Researcher: The target is a bacterial FlgD Ig-like domain-containing protein: MLFTHLPSECTIKIYTVTGELVRKLDHKDLDSGQEFWDLRNESNMDVSYGLYLYVVTTPNGKEKGGKFAIVR

The starting design is a 77-residue minibinder: SGVMSAEELLEMLELFLENADPKKREKIKEIIKNFKKKVEEKGKKKVSKEEYQPVFEEIQAIMAEDGDDFTIIFADG

Where do they meet?

Modeller: The binder's strand, from Asp69 to Ala75, pairs with the target's strand from Lys67 to Val71. The binder's first helix lies over target Gly50 and Leu51, and its third reaches Val71 and Arg72. Every structure and effect here is computed, not measured. Each design is compared with the best so far, called the reference.

Researcher: Do D69E, F70Y and T71M together damage binding?

Modeller: They do; predicted binding suffers badly. All three sit in the binder's strand, where Asp69 hydrogen-bonds to target Tyr54, Phe70 rests on Leu51, Lys67 and Phe68, and Thr71 pairs with Ala69. Larger side chains may crowd this pairing, but the variant has no reliable pose to show it.

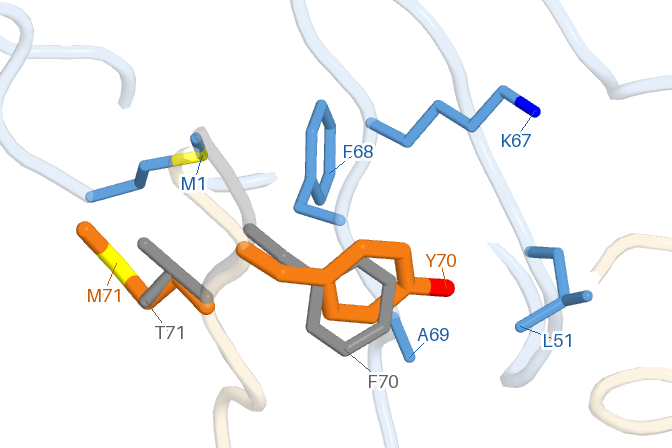
F70Y and T71M near target Leu51, Lys67, Phe68 and Ala69, with old side chains gray, new ones orange and target residues blue. Here and below, any dashes link polar atoms that lie close in one sampled model; the description keeps to bonds found in a majority of the models.

Researcher: Rank V3N, I72R and I73K against the reference.

Modeller: The reference is predicted to bind far more strongly. Binder Val3 only grazes the target, but Ile72 touches target Val71, and Ile73 nestles among Met1, Leu39, Phe68 and Ile70. Positive charges probably suit these greasy surfaces poorly, though the swaps are not separated and the variant's placement is uncertain.

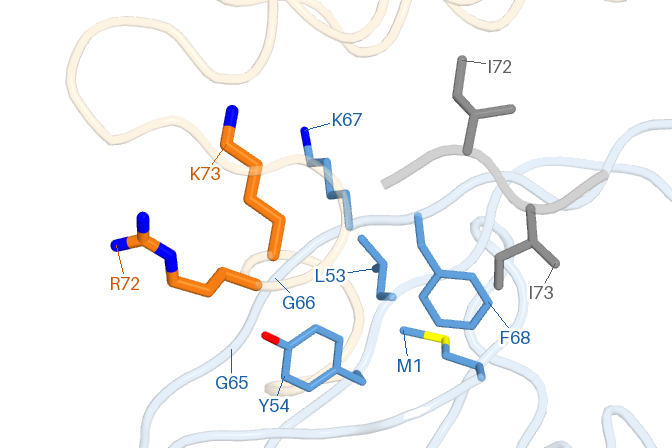
I73K and I72R, overlaid on the earlier design's pose, near target Met1, Tyr54, Lys67 and Phe68.

Researcher: Should D76N be considered a downgrade?

Modeller: No, essentially a lateral move in the prediction. Asp76, in the loop after the binder's strand, brushes target Tyr49 and Arg72, while Asn76 makes no lasting contact. Binder Thr71 gains a backbone hydrogen bond to target Lys67. The charge at this fringe position seems dispensable, and the reference stays.

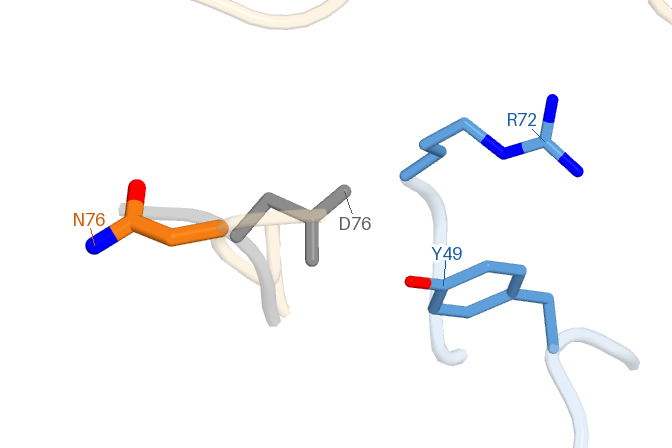
D76N beside target Tyr49 and Arg72.

Researcher: Is binding harmed by V3E, F70E and F74E?

Modeller: It is, severely, and no dependable complex is predicted. Besides changing peripheral Val3, this design replaces the binder rings that cover target Leu51 and Val71. Burying a carboxylate is costly, so the two strand glutamates are plausible causes.

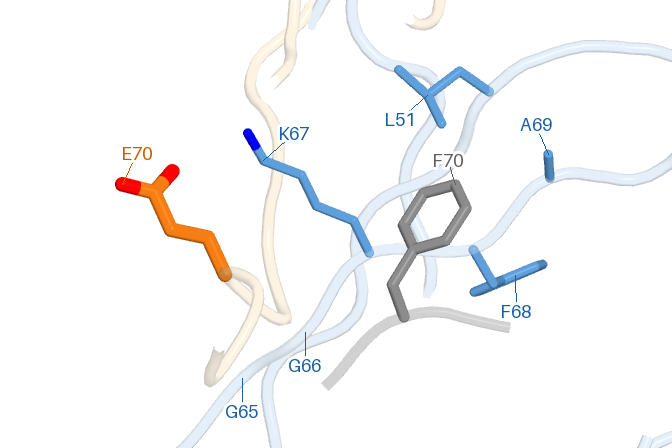
F70E, overlaid on the earlier design's pose, near target Leu51, Lys67, Phe68 and Ala69.

Researcher: Which binds more strongly, E8D or the reference?

Modeller: The reference, by a clear predicted margin. Glu8, in the binder's first helix, forms a salt bridge with target Arg72. Aspartate keeps the charge but is shorter and less favorable in helices. Either difference could matter, since the modelled pose is too uncertain to choose between them.

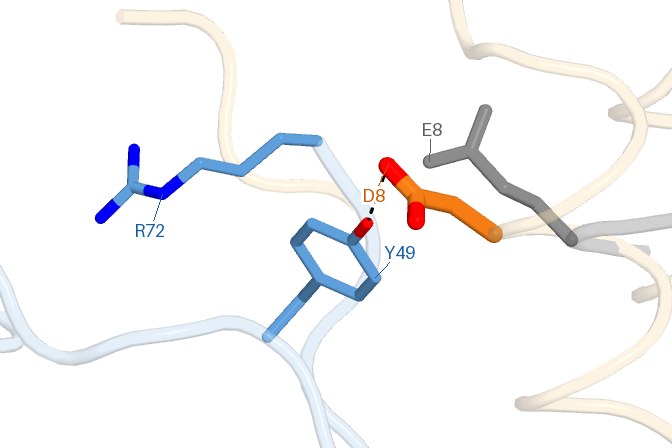
E8D beside target Tyr49 and Arg72.

Researcher: Is the design with M12L, N19H and D69S a step down?

Modeller: Yes, a large predicted downgrade. In the reference's first helix, Met12 lies on target Gly50, and Asn19 touches Leu51 and hydrogen-bonds to Lys67. On the strand, Asp69 engages target Tyr54. Three contact points change at once, and the variant settles nowhere convincingly, so no single swap can be blamed.

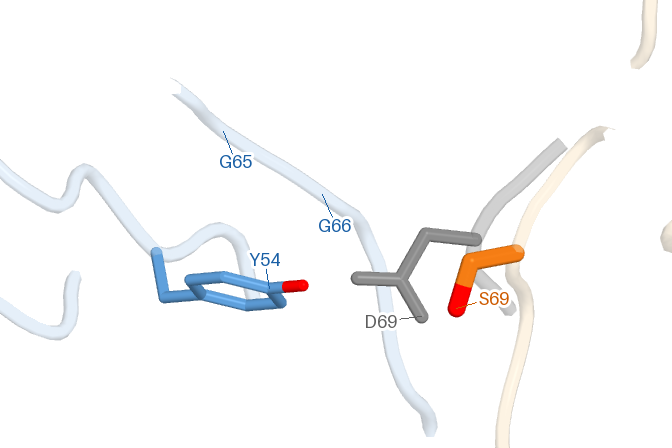
D69S near target Tyr54, Gly65 and Gly66.

Researcher: Assess whether Y52D, D69K and F70Q damage binding.

Modeller: They do; modelled binding falls steeply and the pose is unresolved. Tyr52, in the binder's third helix, leans on target Arg72 and hydrogen-bonds to its backbone, which aspartate could hardly reproduce. The other swaps reverse the charge beside target Tyr54 and make the contact with Leu51 polar. Any of these could contribute.

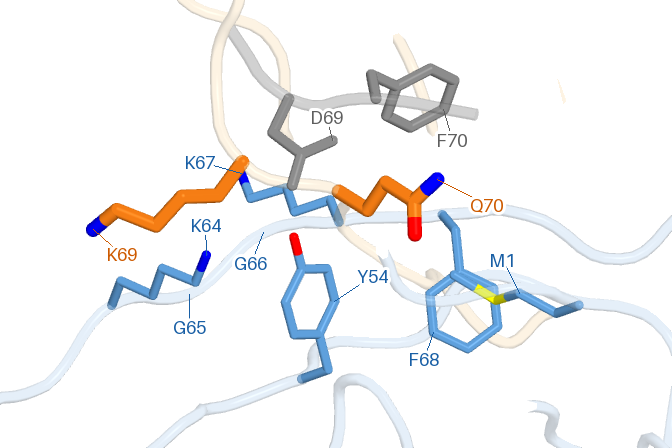
F70Q and D69K, overlaid on the earlier design's pose, near target Tyr54, Lys64, Lys67 and Phe68.

Researcher: How does F70L alone rank?

Modeller: The reference appears much stronger, and the variant cannot be placed with confidence. Leucine is hydrophobic too, but lacks the broad, flat face that binder Phe70 presents to target Leu51, Lys67 and Phe68. This suggests that shape matters here as well as greasiness.

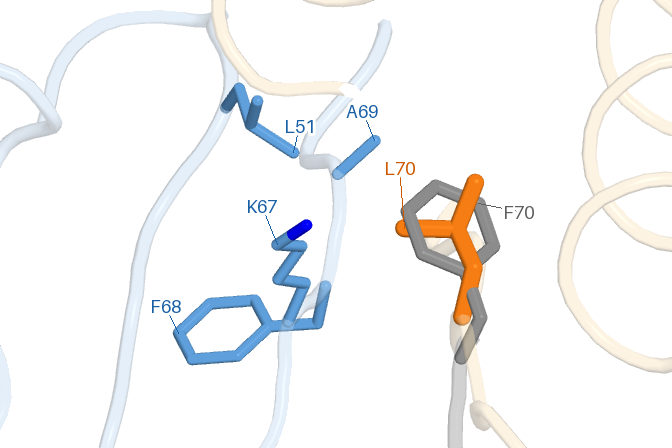
F70L among target Leu51, Lys67, Phe68 and Ala69.

Researcher: Would L15V be a downgrade?

Modeller: No, predicted binding is about level. Valine in the binder's first helix still reaches target Leu51, as leucine does. Binder Met12 shifts from target Gly50 to Val71, and Thr71 adds a backbone bond to Lys67. A smaller hydrophobic side chain seems sufficient, but with no gain, Leu15 stays.

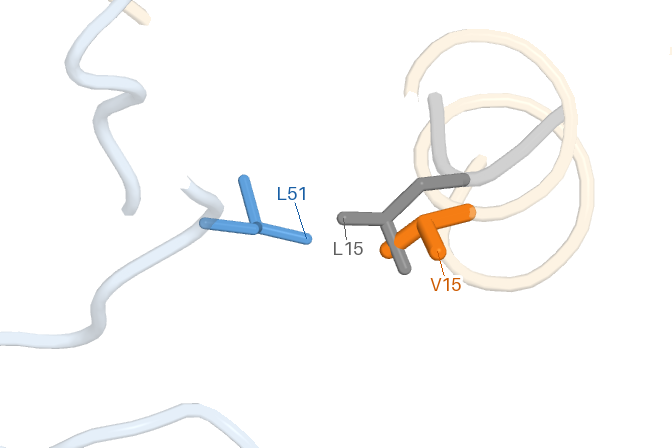
L15V beside target Leu51.

Researcher: Does F70Y by itself hurt binding?

Modeller: It does; predicted binding plainly suffers. Tyrosine keeps the binder's ring against target Leu51, Lys67 and Phe68 in principle, but adds a hydroxyl that needs room and a hydrogen-bond partner. The site may offer neither, although no trustworthy pose confirms that.

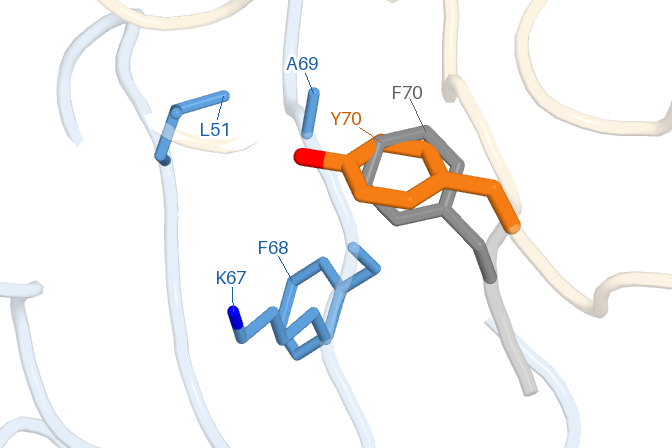
F70Y among target Leu51, Lys67, Phe68 and Ala69.

Researcher: Rank E8Y, T71Y and I73F against the reference.

Modeller: The reference is expected to bind more strongly. The swaps remove the charge that pairs with target Arg72 and put rings on the binder's strand, opposite target Ala69 and in the patch around Leu39 and Ile70. Crowding is possible, but the variant's position is ambiguous and the effects cannot be separated.

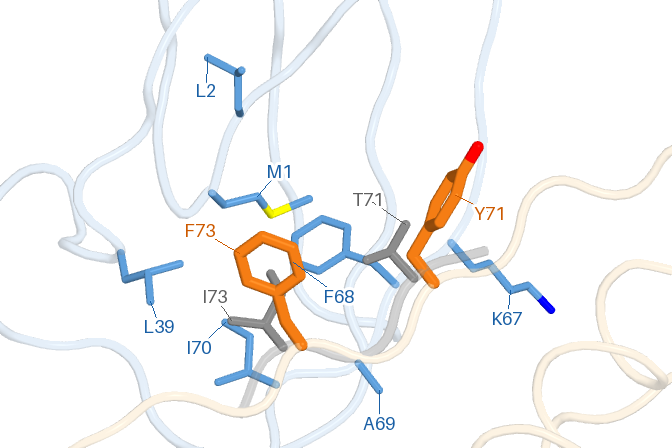
I73F and T71Y near target Met1, Leu39, Phe68, Ala69 and Ile70.

Researcher: Should M12L, F16I and D69S together count as a downgrade?

Modeller: No, a large predicted upgrade, and this becomes the reference. Binder Leu12 keeps the contact with target Gly50. Ile16 only skims Leu51 and Ala69, where phenylalanine rested against both. Ser69 stops packing against Tyr54 but retains the hydrogen bond to it and the backbone pairing with Lys67.

Elsewhere, binder Met4 settles onto target Tyr49 and Val71 and forms a backbone bond with Arg72. Binder Glu8 loses its salt bridge, Tyr52 its hydrogen bond, and Ile72 most of its contact with target Val71.

M12L and D69S also appear in the much weaker design with N19H. That suggests F16I helps, perhaps by letting the helix reseat, or N19H harms, or both.

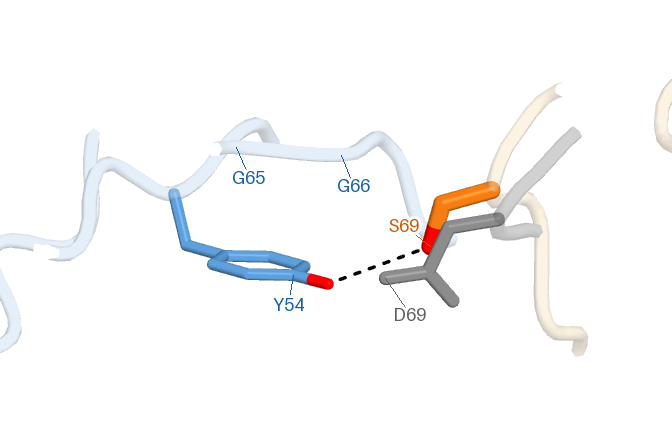
D69S near target Tyr54, Gly65 and Gly66.

Researcher: Does I73F damage binding in this new reference?

Modeller: It does; modelled binding is clearly weaker. Binder Phe73 preserves the backbone bonds to target Ala69 and Val71 and still touches Met1 and Phe68, but loses Leu39 and Ile70. Branched isoleucine seems to fit this patch more fully than a rigid ring.

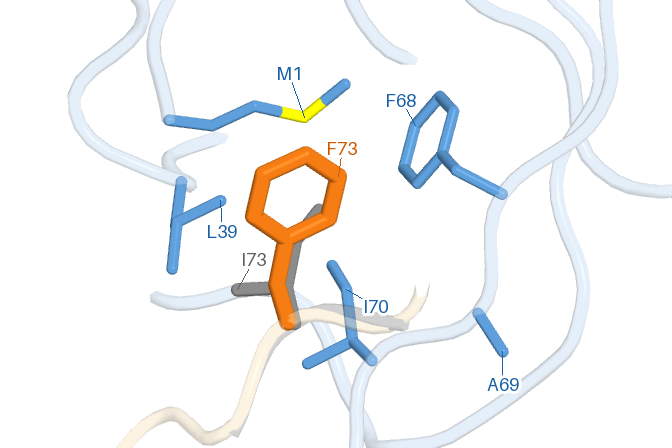
I73F among target Met1, Leu39, Phe68, Ala69 and Ile70.

Researcher: Which is stronger, the reference or the design with E8A, I72N and I73L?

Modeller: The reference, by a wide predicted margin; the variant has no well-defined pose. Binder Glu8 now lies against target Tyr49, which alanine may not reach. Asparagine and leucine both lack isoleucine's branch next to the backbone, a feature that favors strands, and leucine reshapes the contact with target Leu39 and Ile70. Their individual shares are unknown.

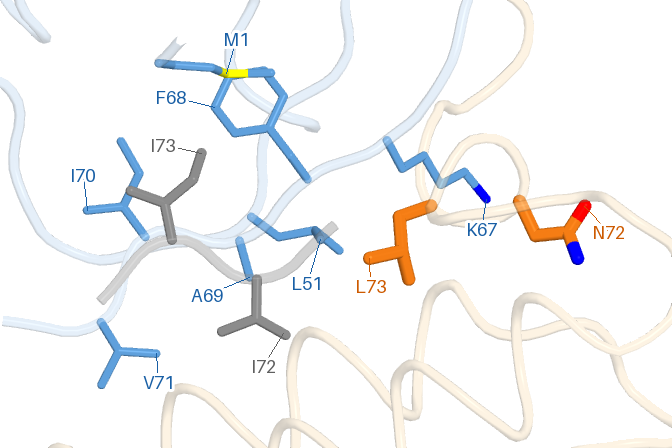
I73L and I72N, overlaid on the earlier design's pose, near target Met1, Phe68, Ala69, Ile70 and Val71.

Researcher: Is M4W a downgrade?

Modeller: Yes, a large one in the prediction. Met4, in the binder's opening loop, fits against target Tyr49, Val71 and Arg72. Methionine is slender and flexible, whereas tryptophan is probably too bulky for that spot. The model finds no convincing arrangement for it.

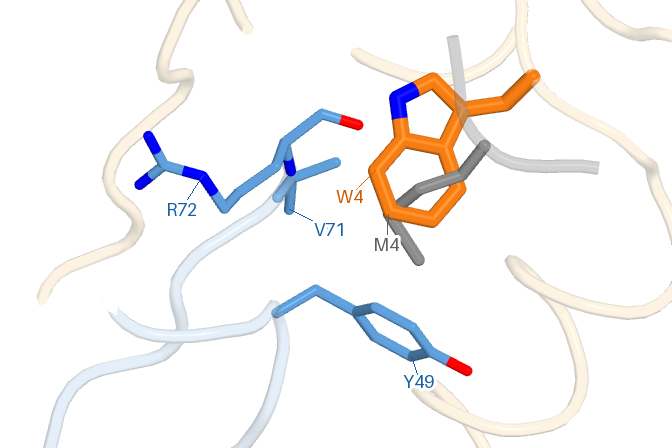
M4W near target Tyr49, Val71 and Arg72.

Researcher: Assess whether I72V damages binding.

Modeller: It doesn't; predicted binding clearly improves, and this design becomes the reference. Both isoleucine and valine make only glancing contact with target Ala69 and Val71, so the contacts don't explain the gain. Valine keeps the strand-favoring branch with one carbon fewer, which may ease packing within the binder.

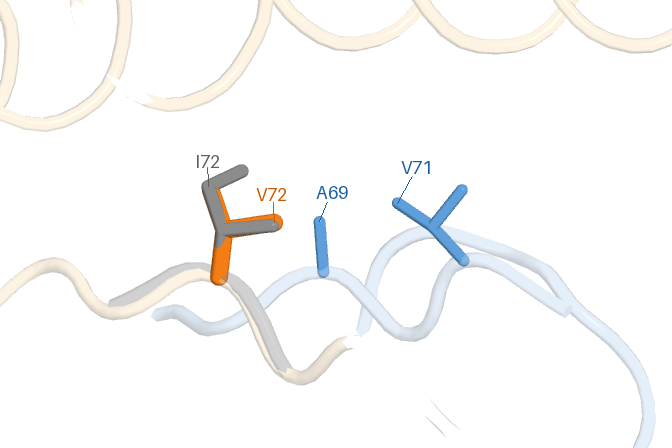
I72V beside target Ala69 and Val71.

Researcher: Rank E8D, L15Q and Q60G against the reference.

Modeller: The reference looks far stronger in the prediction, with the variant's pose left in doubt. Aspartate shortens the binder side chain lying on target Tyr49, and glutamine brings a polar group to Val17 and Leu51. Binder Gln60 has no persistent target contact, but glycine could loosen the third helix. All three are possible causes.

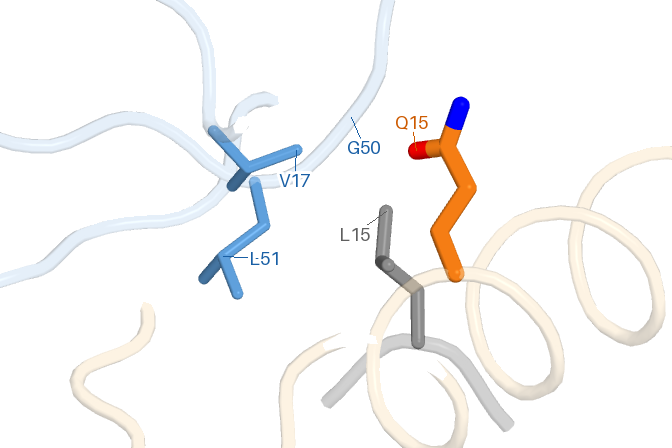
L15Q near target Val17, Gly50 and Leu51.

Researcher: Which design is best overall?

Modeller: The one carrying M12L, F16I, D69S and I72V, which has a confidently modelled interface and is predicted to bind far better than the start: SGVMSAEELLELLELILENADPKKREKIKEIIKNFKKKVEEKGKKKVSKEEYQPVFEEIQAIMAEDGDSFTVIFADG

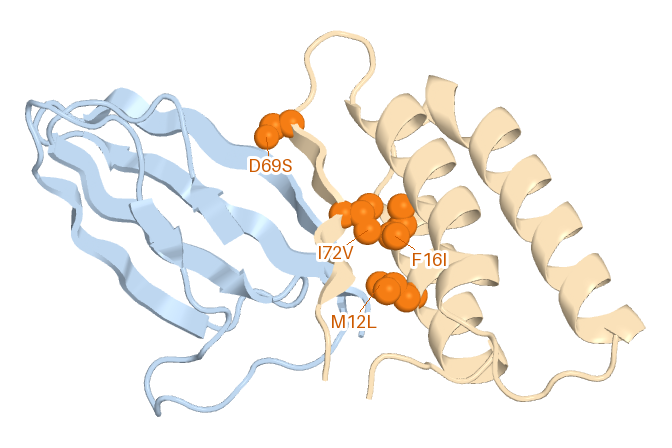
The final complex, with the target pale blue, the binder pale orange and side chains that differ from the start as orange spheres.

Researcher: What does this target want from a binder?

Modeller: The predictions favor a strand paired with target Lys67, Ala69 and Val71. On that binder strand, they prefer phenylalanine at 70 against target Leu51, Lys67 and Phe68, and isoleucine at 73 against Met1, Leu39, Phe68 and Ile70. Valine suits position 72, and serine at 69 can supply the hydrogen bond to target Tyr54.

Around the strand, the favored binder has flexible Met4 and long Glu8 on target Tyr49, which also accepts a hydrogen bond from or to Glu11. Aliphatic side chains at 12 and 15 cover target Gly50 and Leu51, with Asn19 alongside and isoleucine at 16. Binder Tyr52, Phe56 and Phe74 surround target Val71.

The predictions argue against leucine or tyrosine at binder position 70, phenylalanine at 73, tryptophan at 4 and, at least in the starting design, aspartate at 8. They also disfavor charged or polar replacements for the hydrophobic contacts, though that evidence comes only from combined swaps.